The surface this binder covers is a compact patch made of a short loop, two neighboring strands and the loop that joins them, with one helix residue at the edge. It mixes acidic side chains, which invite positive charge, with prolines and small nonpolar residues that offer something to pack against. The target is a putative MarR family transcriptional regulator from Bacteroidota, and MarR proteins typically bind DNA to control genes. Everything here is computed, not measured: the structures are models, and each verdict on binding is a prediction drawn from a modeled interface.

Target sequence: MSLNTDINQPKFRNEHQKAMINLIYSYNWLMENTRRYLDQYDLTNQQFNILRILRGAGEPLSTLQIRQRMLDKMSDTSRIVDRLVKKELVQKVVCPSDRRLVDVTISDKGRELLTILDEHESEWEQLLLHIDETEASQLNGLLDKLRNSLD

Starting binder sequence: GPELTRAQARAAIAAYERRLRRLNRSGGDEDERKRTRAIILYLKHLLATSPEERQRLWNQYEAVLQ

Predicted complex (target, then binder):
């Protein structure tokens, strides 16, 4: 299938316009596969992101610290954390004398889930095996060139 | 439900002790140092195996918060 048939657009203004649209379309295609993949584990992208943040931190974090590290800062981080606690994927560290101060850490169950997801991420990359290593290297070069601006 | 297993509590203590060392090196932020010390004492109190040690740790925890 080509871009032209995939979005029902028989003609583009030029190859630059087509490449820009193709890039956006291909990004959305990859992200839909990620969403479908996470659905198998009853996770949202936001929940997955929080688990990765907590694993990467290596220490308990407050909900403010978690929010500051999220790509989507508009999320209700406290509500998402509460759902992760209910799933037993994270734990709260609660000081009895100051219940307003709540830190969060990833649980062993959460670490195990991320390990499984990391292994299947390798399988997800296999979707790109329709292009060989030389083609992948060329694509990386073009994408890096695109982002570097003509400075 | 249950808060932390013993292994989780020990791992949390280690992480907070690392944070306390960083805070001590940076200076300032006495409230965060105080909070960090209190959390460590509380977690150690949960892990204590004798009533005497549990009580000592609880007393230290309360003293830090004053």
């Amino acid at each position: 299938m080509s871009l032209n048939t995939d979005i029902n657009q028989p003609k583009f203004r030029n190859e630059h316009q087509k490449a820009m649209i193709n890039l956006i379309y291909s990004y959305n295609w990859l992200m839909e596969n990620t969403r479908r993949y996470l659905d198998q584990y009853d996770l949202t992208n936001q929940q997955f992101n929080i688990l990765r943040i907590l694993r990467g931190a290596g220490e308990p974090l407050s909900t403010l610290q978690i929010r500051q590290r999220m790509l989507d800062k508009m999320s209700d981080t406290s509500r998402i954390v509460d759902r992760l606690v209910k799933k037993e994927l994270v734990q709260k560290v609660v000081c009895p004398s100051d219940r307003r101060l709540v830190d969060v850490t990833i649980s062993d169950k959460g670490r195990e889930l991320l390990t499984i997801l990391d292994e299947h991420e390798s399988e997800w990359e296999q979707l790109l095996l329709h292009i060989d290593e030389t083609e992948a290297s060329q694509l990386n070069g073009l994408l890096d060139k695109l982002r570097n601006s003509l400075d | 439900g249950p808060e932390l297993t013993r292994a989780q509590a020990r791992a949390a203590i280690a992480a907070y002790e690392r944070r306390l060392r960083r805070l001590n090196r940076s200076g300032g932020d006495e409230d965060e140092r105080k909070r960090t010390r209190a959390i460590i004492l509380y977690l150690k109190h949960l892990l204590a195996t004798s009533p005497e040690e549990r009580q000592r740790l609880w007393n230290q925890y309360e003293a830090v918060l004053q």

On the target, E59 and P60 sit in the first loop, Q91 to V94 and D103 to I106 form the strands, and C95 to L101 lie in the loop between. The binder is a 66-residue bundle of three helices. In its starting model, helix 1 brings Y16, R19 and R22 to E59, P60 and D103. Helix 2 adds R35, near L101 and D103, and Y42, on P96. Helix 3 adds Y61, beside C95 and S97. This starting binder is the first template, and a design replaces it only when it is predicted to bind better.

The first design carries two mutations in helix 1, A to D at position 15 and R to F at position 22. In the template, A15 rests against the target's E59, and R22 forms a salt bridge with the same residue. The annotation for this binder is that the pair is predicted to make it bind the target worse, so the template stays. The model gives no reliable placement for either new side chain. A likely reason is charge: one mutation adds a negative group near E59 and the other removes a positive one.

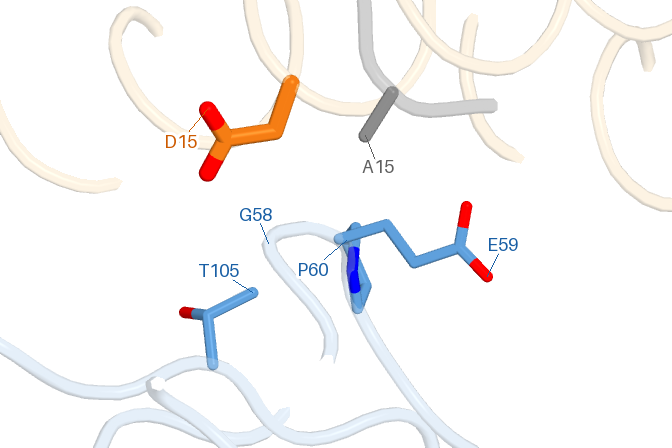
A to D at position 15, with the old side chain in gray, the new one in orange, and the target's G58, E59, P60 and T105 in blue. In every panel, a dashed line is a polar contact in that particular model; the text follows the consensus of the predictions, so the two can differ.

Next come E to P at position 3, in the loop before helix 1, and R to K at position 35 in helix 2. E3 only grazes the target's Q91, while R35 packs against L101 and forms a salt bridge with D103. With both mutations introduced, binding is predicted to weaken, and the template is kept. The new contacts can't be read with confidence. Lysine keeps the positive charge, so charge alone doesn't explain the result; arginine's larger, flatter head group may suit this spot better, though the proline could also be to blame.

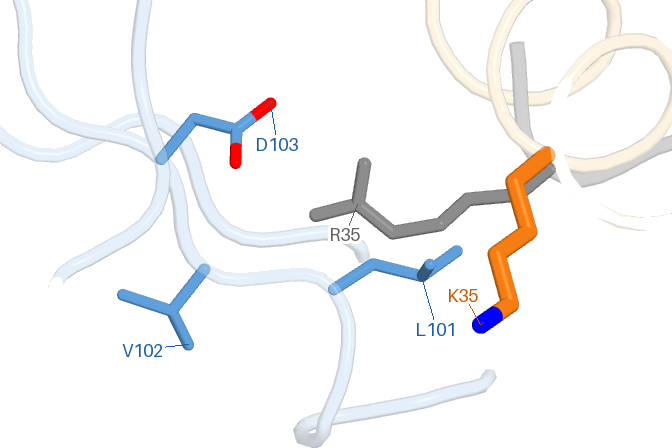
R to K at position 35, shown with the target's L101, V102 and D103.

The third design returns to helix 1, with Y to R at position 16 and R to I at position 19. Y16 packs on the target's P60 and D103 and hydrogen-bonds to D103. R19 makes salt bridges with E59 and D103 and a hydrogen bond to the backbone of P60. Together the mutations are expected to lower affinity for the target, and the template doesn't change. No dependable pose emerges for the new residues. Isoleucine can't pair with the two acids as arginine does, which probably matters here.

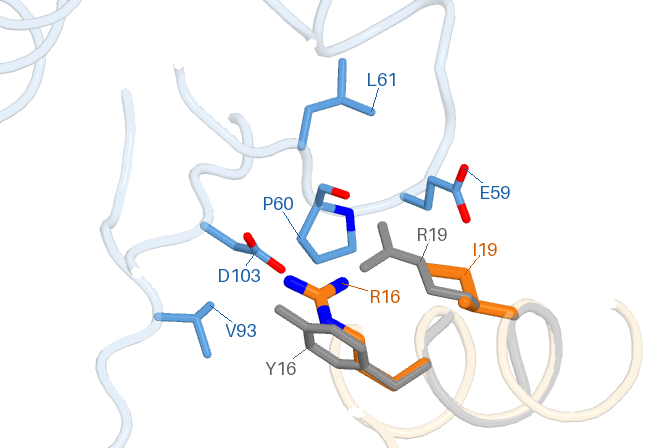
Y to R at position 16 and R to I at position 19, laid onto the earlier design's pose, with the target's E59, P60, L61, V93 and D103.

Now the mutations are A to S at position 11, in helix 1, and Y to M at position 61, in helix 3. A11 has no lasting contact with the target. Y61 packs on C95 and hydrogen-bonds to S97, through both its side chain and its backbone. Versus the template, this design is predicted to bind better, and it becomes the new template. The whole pose shifts. S11 now hydrogen-bonds to R111 and to the backbone of I106, and M61 packs on P96. Elsewhere, Q8 reaches Q91, A15 reaches P60 and R18 reaches G58, while R35 loses its salt bridge with D103. Serine's added hydroxyl plausibly helps, but the pair was tested together and the shift blurs the credit.

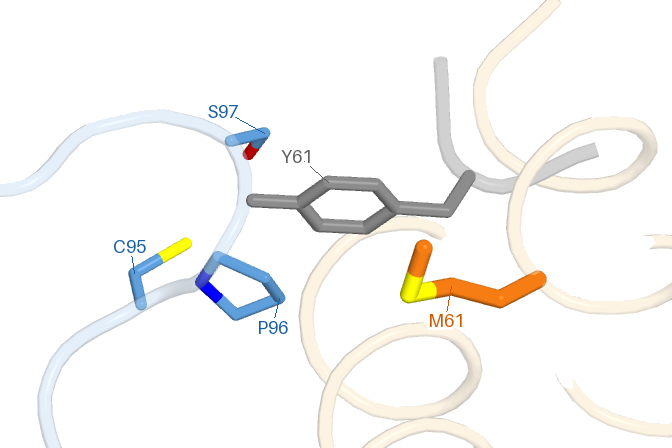
Y to M at position 61, beside the target's C95, P96 and S97.

On this template, the next design has Y to M at position 16 and I to L at position 39, in helix 2. Y16 now touches P60, V93 and D103 and keeps its hydrogen bond to D103; I39 packs on C95 and P96. The annotation here is a predicted large loss: the binder is expected to bind the target far worse. The template holds. The model can't settle the new side chains, but methionine has no hydroxyl with which to replace tyrosine's hydrogen bond, a probable part of the cost.

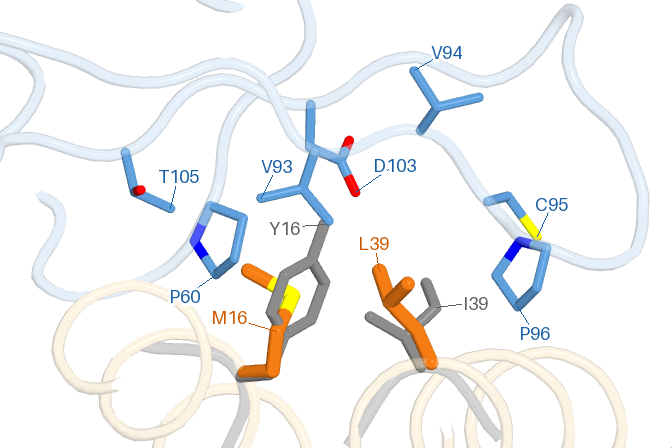
Y to M at position 16 and I to L at position 39, laid onto the earlier design's pose, with P60, V93, V94, C95, P96, D103 and T105 of the target.

I to L at position 39 appears again, this time with A to S at position 38. A38 lies next to I39 in helix 2 and makes only slight contact with the target's P96. If both mutations are introduced, binding to the target is predicted to weaken, so the template remains. Neither new residue has a trustworthy pose. Leucine and isoleucine are the same size and equally greasy, and the contacts don't explain the drop.

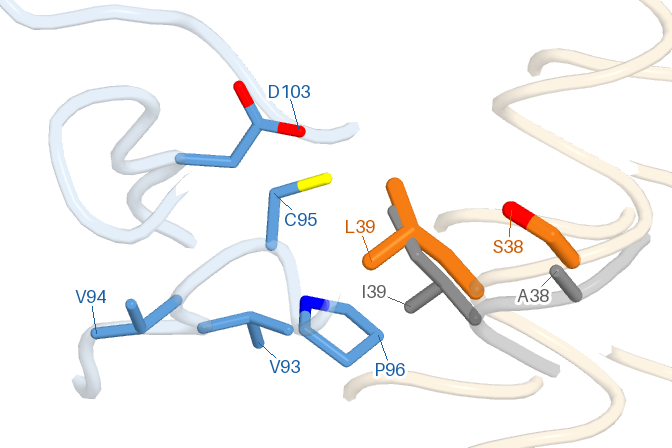
A to S at position 38 and I to L at position 39, near the target's V93, V94, C95, P96 and D103.

The following design swaps Y to K at position 42, in helix 2, and R to K at position 54, in helix 3. Y42 packs on P96, whereas R54 has no steady contact with the target. The two mutations are expected to lower affinity for the target, and the template is unchanged. Again the new contacts are unclear. Trading an aromatic ring for a charged chain probably gives up packing against the proline.

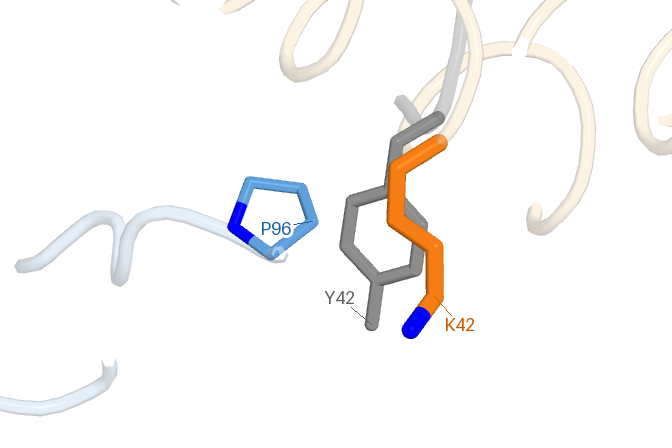
Y to K at position 42, facing the target's P96.

Two small mutations follow: G to S at position 1, at the very start of the chain, and A to S at position 7, in helix 1. Neither old residue has a steady contact with the target. Versus the template, the new design is predicted to bind better, and it takes over as the template. S1 now packs on V94, and S7 comes just within reach of D108. Those are modest gains, perhaps helped by serine's ability to hydrogen-bond beside an acid, and the model doesn't say which mutation matters more.

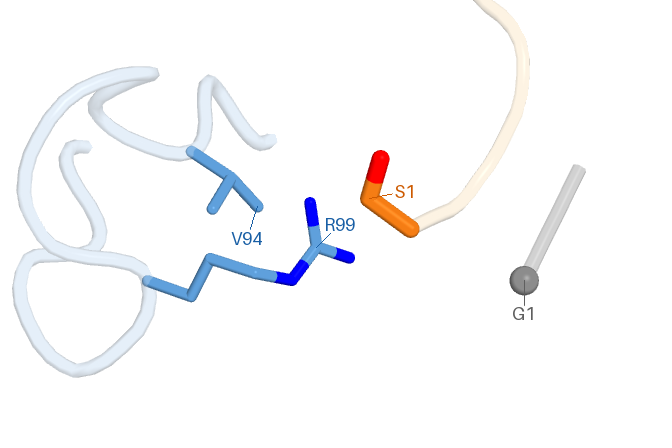
G to S at position 1, with the old binder laid onto the new pose, near the target's V94 and R99.

Next, S goes back to A at position 11, alongside L to F at position 41 in helix 2. S11 hydrogen-bonds to the backbone of I106, and L41 has no steady target contact. The annotation for this binder is that it is predicted to bind the target far worse, so S11 and L41 stay in the template. The new pose is uncertain. Alanine can't make serine's side-chain hydrogen bond, a likely contributor, though the bulkier phenylalanine may also do harm.

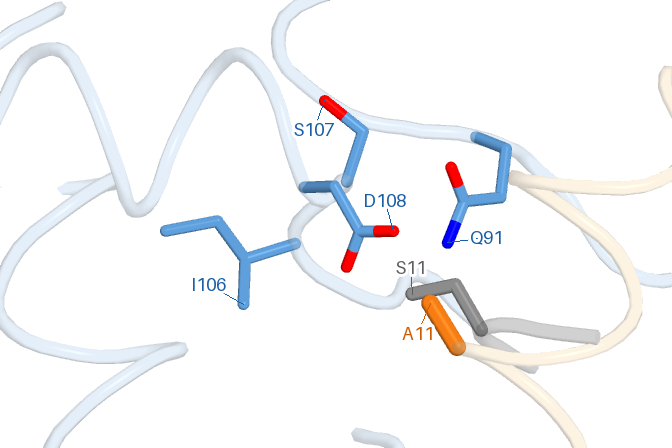
S to A at position 11, with the target's Q91, I106, S107 and D108.

The next design combines R to N at position 18, in helix 1, with I to T at position 39. R18 packs on G58 and E59 but also sits close to the target's R111, which carries the same charge. I39 packs on C95. With these mutations introduced, binding is predicted to improve by a large margin, and the design becomes the template. N18 packs on G58 and hydrogen-bonds to its backbone, T39 packs on P96, and R19 gains a salt bridge with E59. Relief from the clash of like charges may be part of the gain, but the two mutations are not separated.

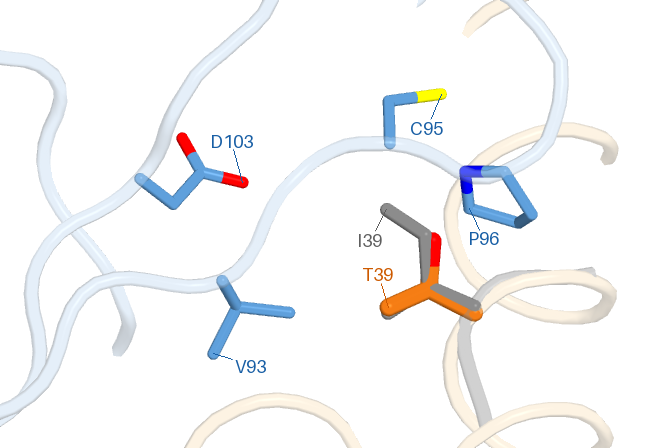
I to T at position 39, with the target's V93, C95, P96 and D103.

P to Y at position 2, in the opening loop, now joins R to T at position 35. P2 skims V85, and R35 packs on C95 and L101. This pair is expected to lower affinity for the target severely, and the template is kept. Y2 only brushes K92, and T35 keeps just a trace of contact with C95, even as L43 picks up packing on V93. Threonine is much shorter than arginine, which fits the lost packing.

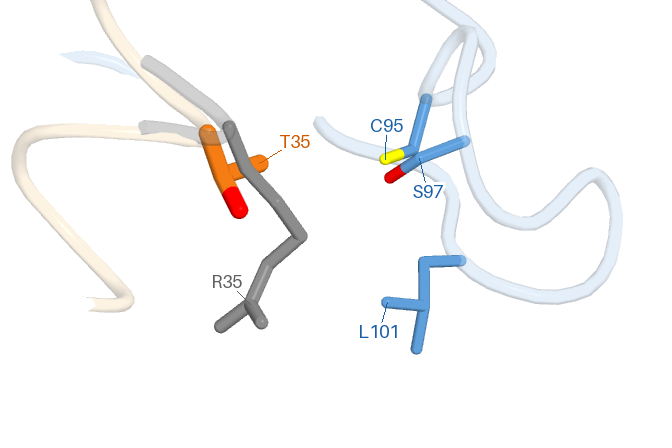
R to T at position 35, near the target's C95, S97 and L101.

A single-atom-scale change comes next, N to D at position 18, with L to V at position 65 in helix 3. N18 packs on G58 and hydrogen-bonds to its backbone; L65 packs on S97. Versus the template, this design is predicted to bind far worse, and it is set aside. V65 still packs on S97, but D18 barely meets G58. The contacts therefore point toward position 18, where a negative charge near E59 is probably unwelcome.

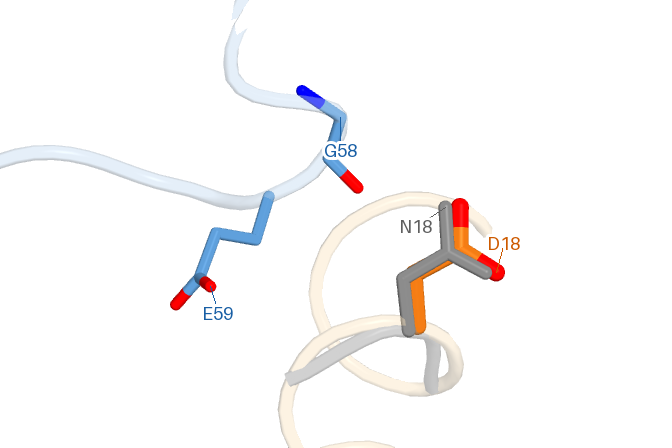
N to D at position 18, with the target's G58 and E59.

Back in helix 1, the mutations are S to R at position 7 and A to T at position 12. S7 hydrogen-bonds to D108, while A12 lightly touches Q91, V93 and T105. The annotation reads as a large predicted loss, with the binder expected to bind the target far worse; the template stands. R7 finds no steady partner, despite carrying the charge opposite to D108's. T12 makes only light contacts, A15 lets go of P60 and T105, and N18 loses its hydrogen bond, though Q8 gains one to Q91. The added bulk may disturb the close fit of this helix.

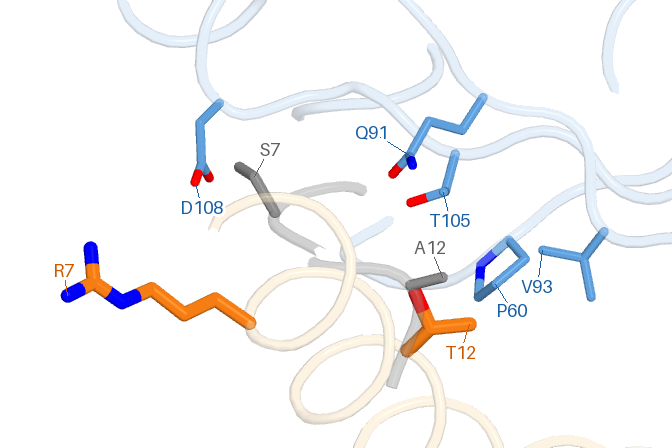
S to R at position 7 and A to T at position 12, near the target's P60, Q91, V93, T105 and D108.

S to R at position 7 returns, paired with Y to I at position 16. The old residues are the hydrogen-bonding partners of D108 and D103, and Y16 also packs on P60 and V93. If both mutations are introduced, binding is predicted to weaken greatly, and the template stays. The new side chains can't be placed reliably. Isoleucine is nonpolar and can't replace tyrosine's hydrogen bond, which likely adds to the loss.

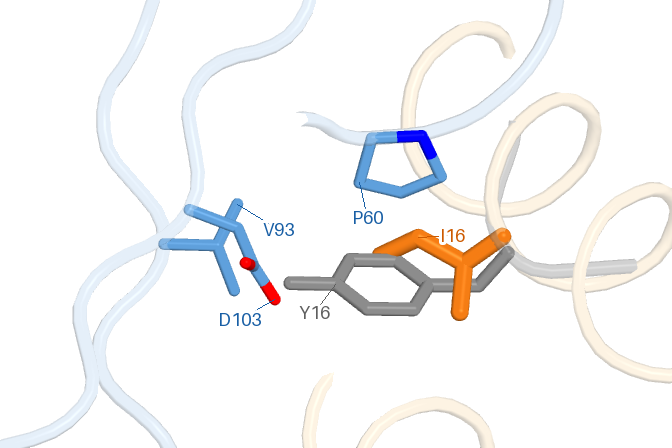
Y to I at position 16, laid onto the earlier design's pose, with the target's P60, V93 and D103.

The next pair is A to G at position 38 and M to D at position 61. A38 just touches P96, and M61 packs on it. Together they are expected to cut affinity for the target sharply, so the template is retained. No clear new contacts can be read. A charged aspartate is a poor stand-in for a greasy side chain against proline, which is the likeliest reason the contacts offer.

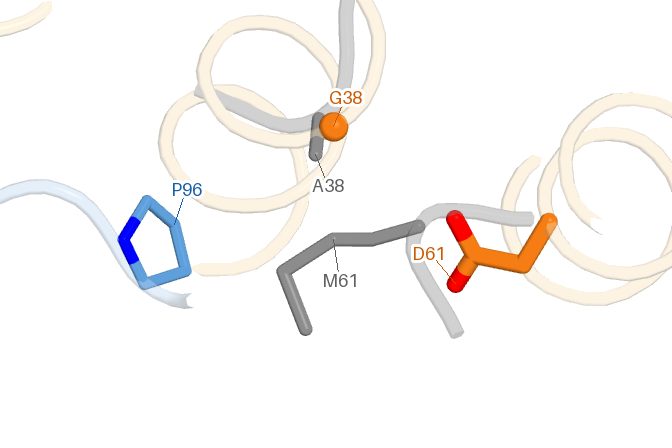
A to G at position 38 and M to D at position 61, around the target's P96.

The last design has Y to F at position 16 and R to D at position 19. Y16 holds P60, V93 and D103, while R19 packs on E59 and P60, bridges E59 and D103, and hydrogen-bonds to the backbone of P60. Versus the template, it is predicted to bind far worse, and the template survives. The new pose is unresolved. Aspartate puts a negative charge where arginine met two acids, so repulsion is a natural suspect.

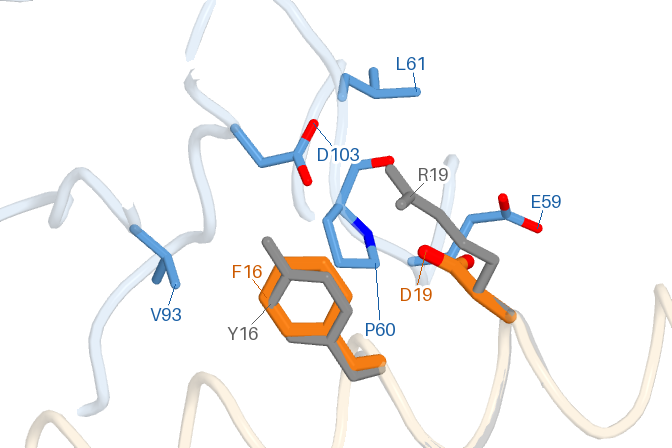
Y to F at position 16 and R to D at position 19, laid onto the earlier design's pose, with the target's E59, P60, L61, V93 and D103.

The best design overall is therefore the template set by R to N at position 18 and I to T at position 39, which also carries S1, S7, S11 and M61. It is predicted to bind far better than the starting binder.

Final binder sequence: SPELTRSQARSAIAAYENRLRRLNRSGGDEDERKRTRATILYLKHLLATSPEERQRLWNQMEAVLQ

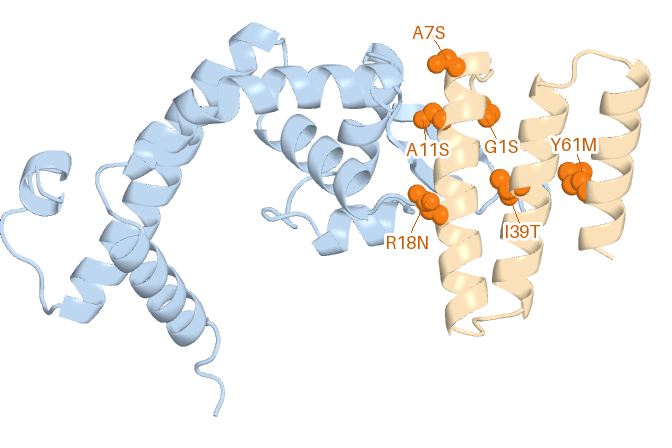
The whole final complex, with the target in pale blue, the binder in pale orange, and the side chains that differ from the start as orange spheres.

What does this target want from a binder? The predictions favor a helix 1 that answers its acids. Arginine at 19 and 22 suits E59, with R19 also reaching D103, and tyrosine at 16 pairs packing with a hydrogen bond to D103. Every replacement tried at these three positions came out worse, though always alongside a second mutation. Around them, small residues look best: alanine at 15, serine at 7 and 11, and asparagine at 18, next to G58. Aspartate at 15 or 18 is best avoided, given E59 nearby, and so is arginine at 7, even though D108 is close.

Around P96, the predictions favor tyrosine at 42 and methionine at 61, and speak against charge at either. Threonine at 39 is in the best design, while leucine there appears only in weaker ones. Arginine at 35 is worth keeping for its reach to C95 and L101. Because the mutations came in pairs, these are leanings rather than isolated effects, and only an experiment can show whether any of these designs binds.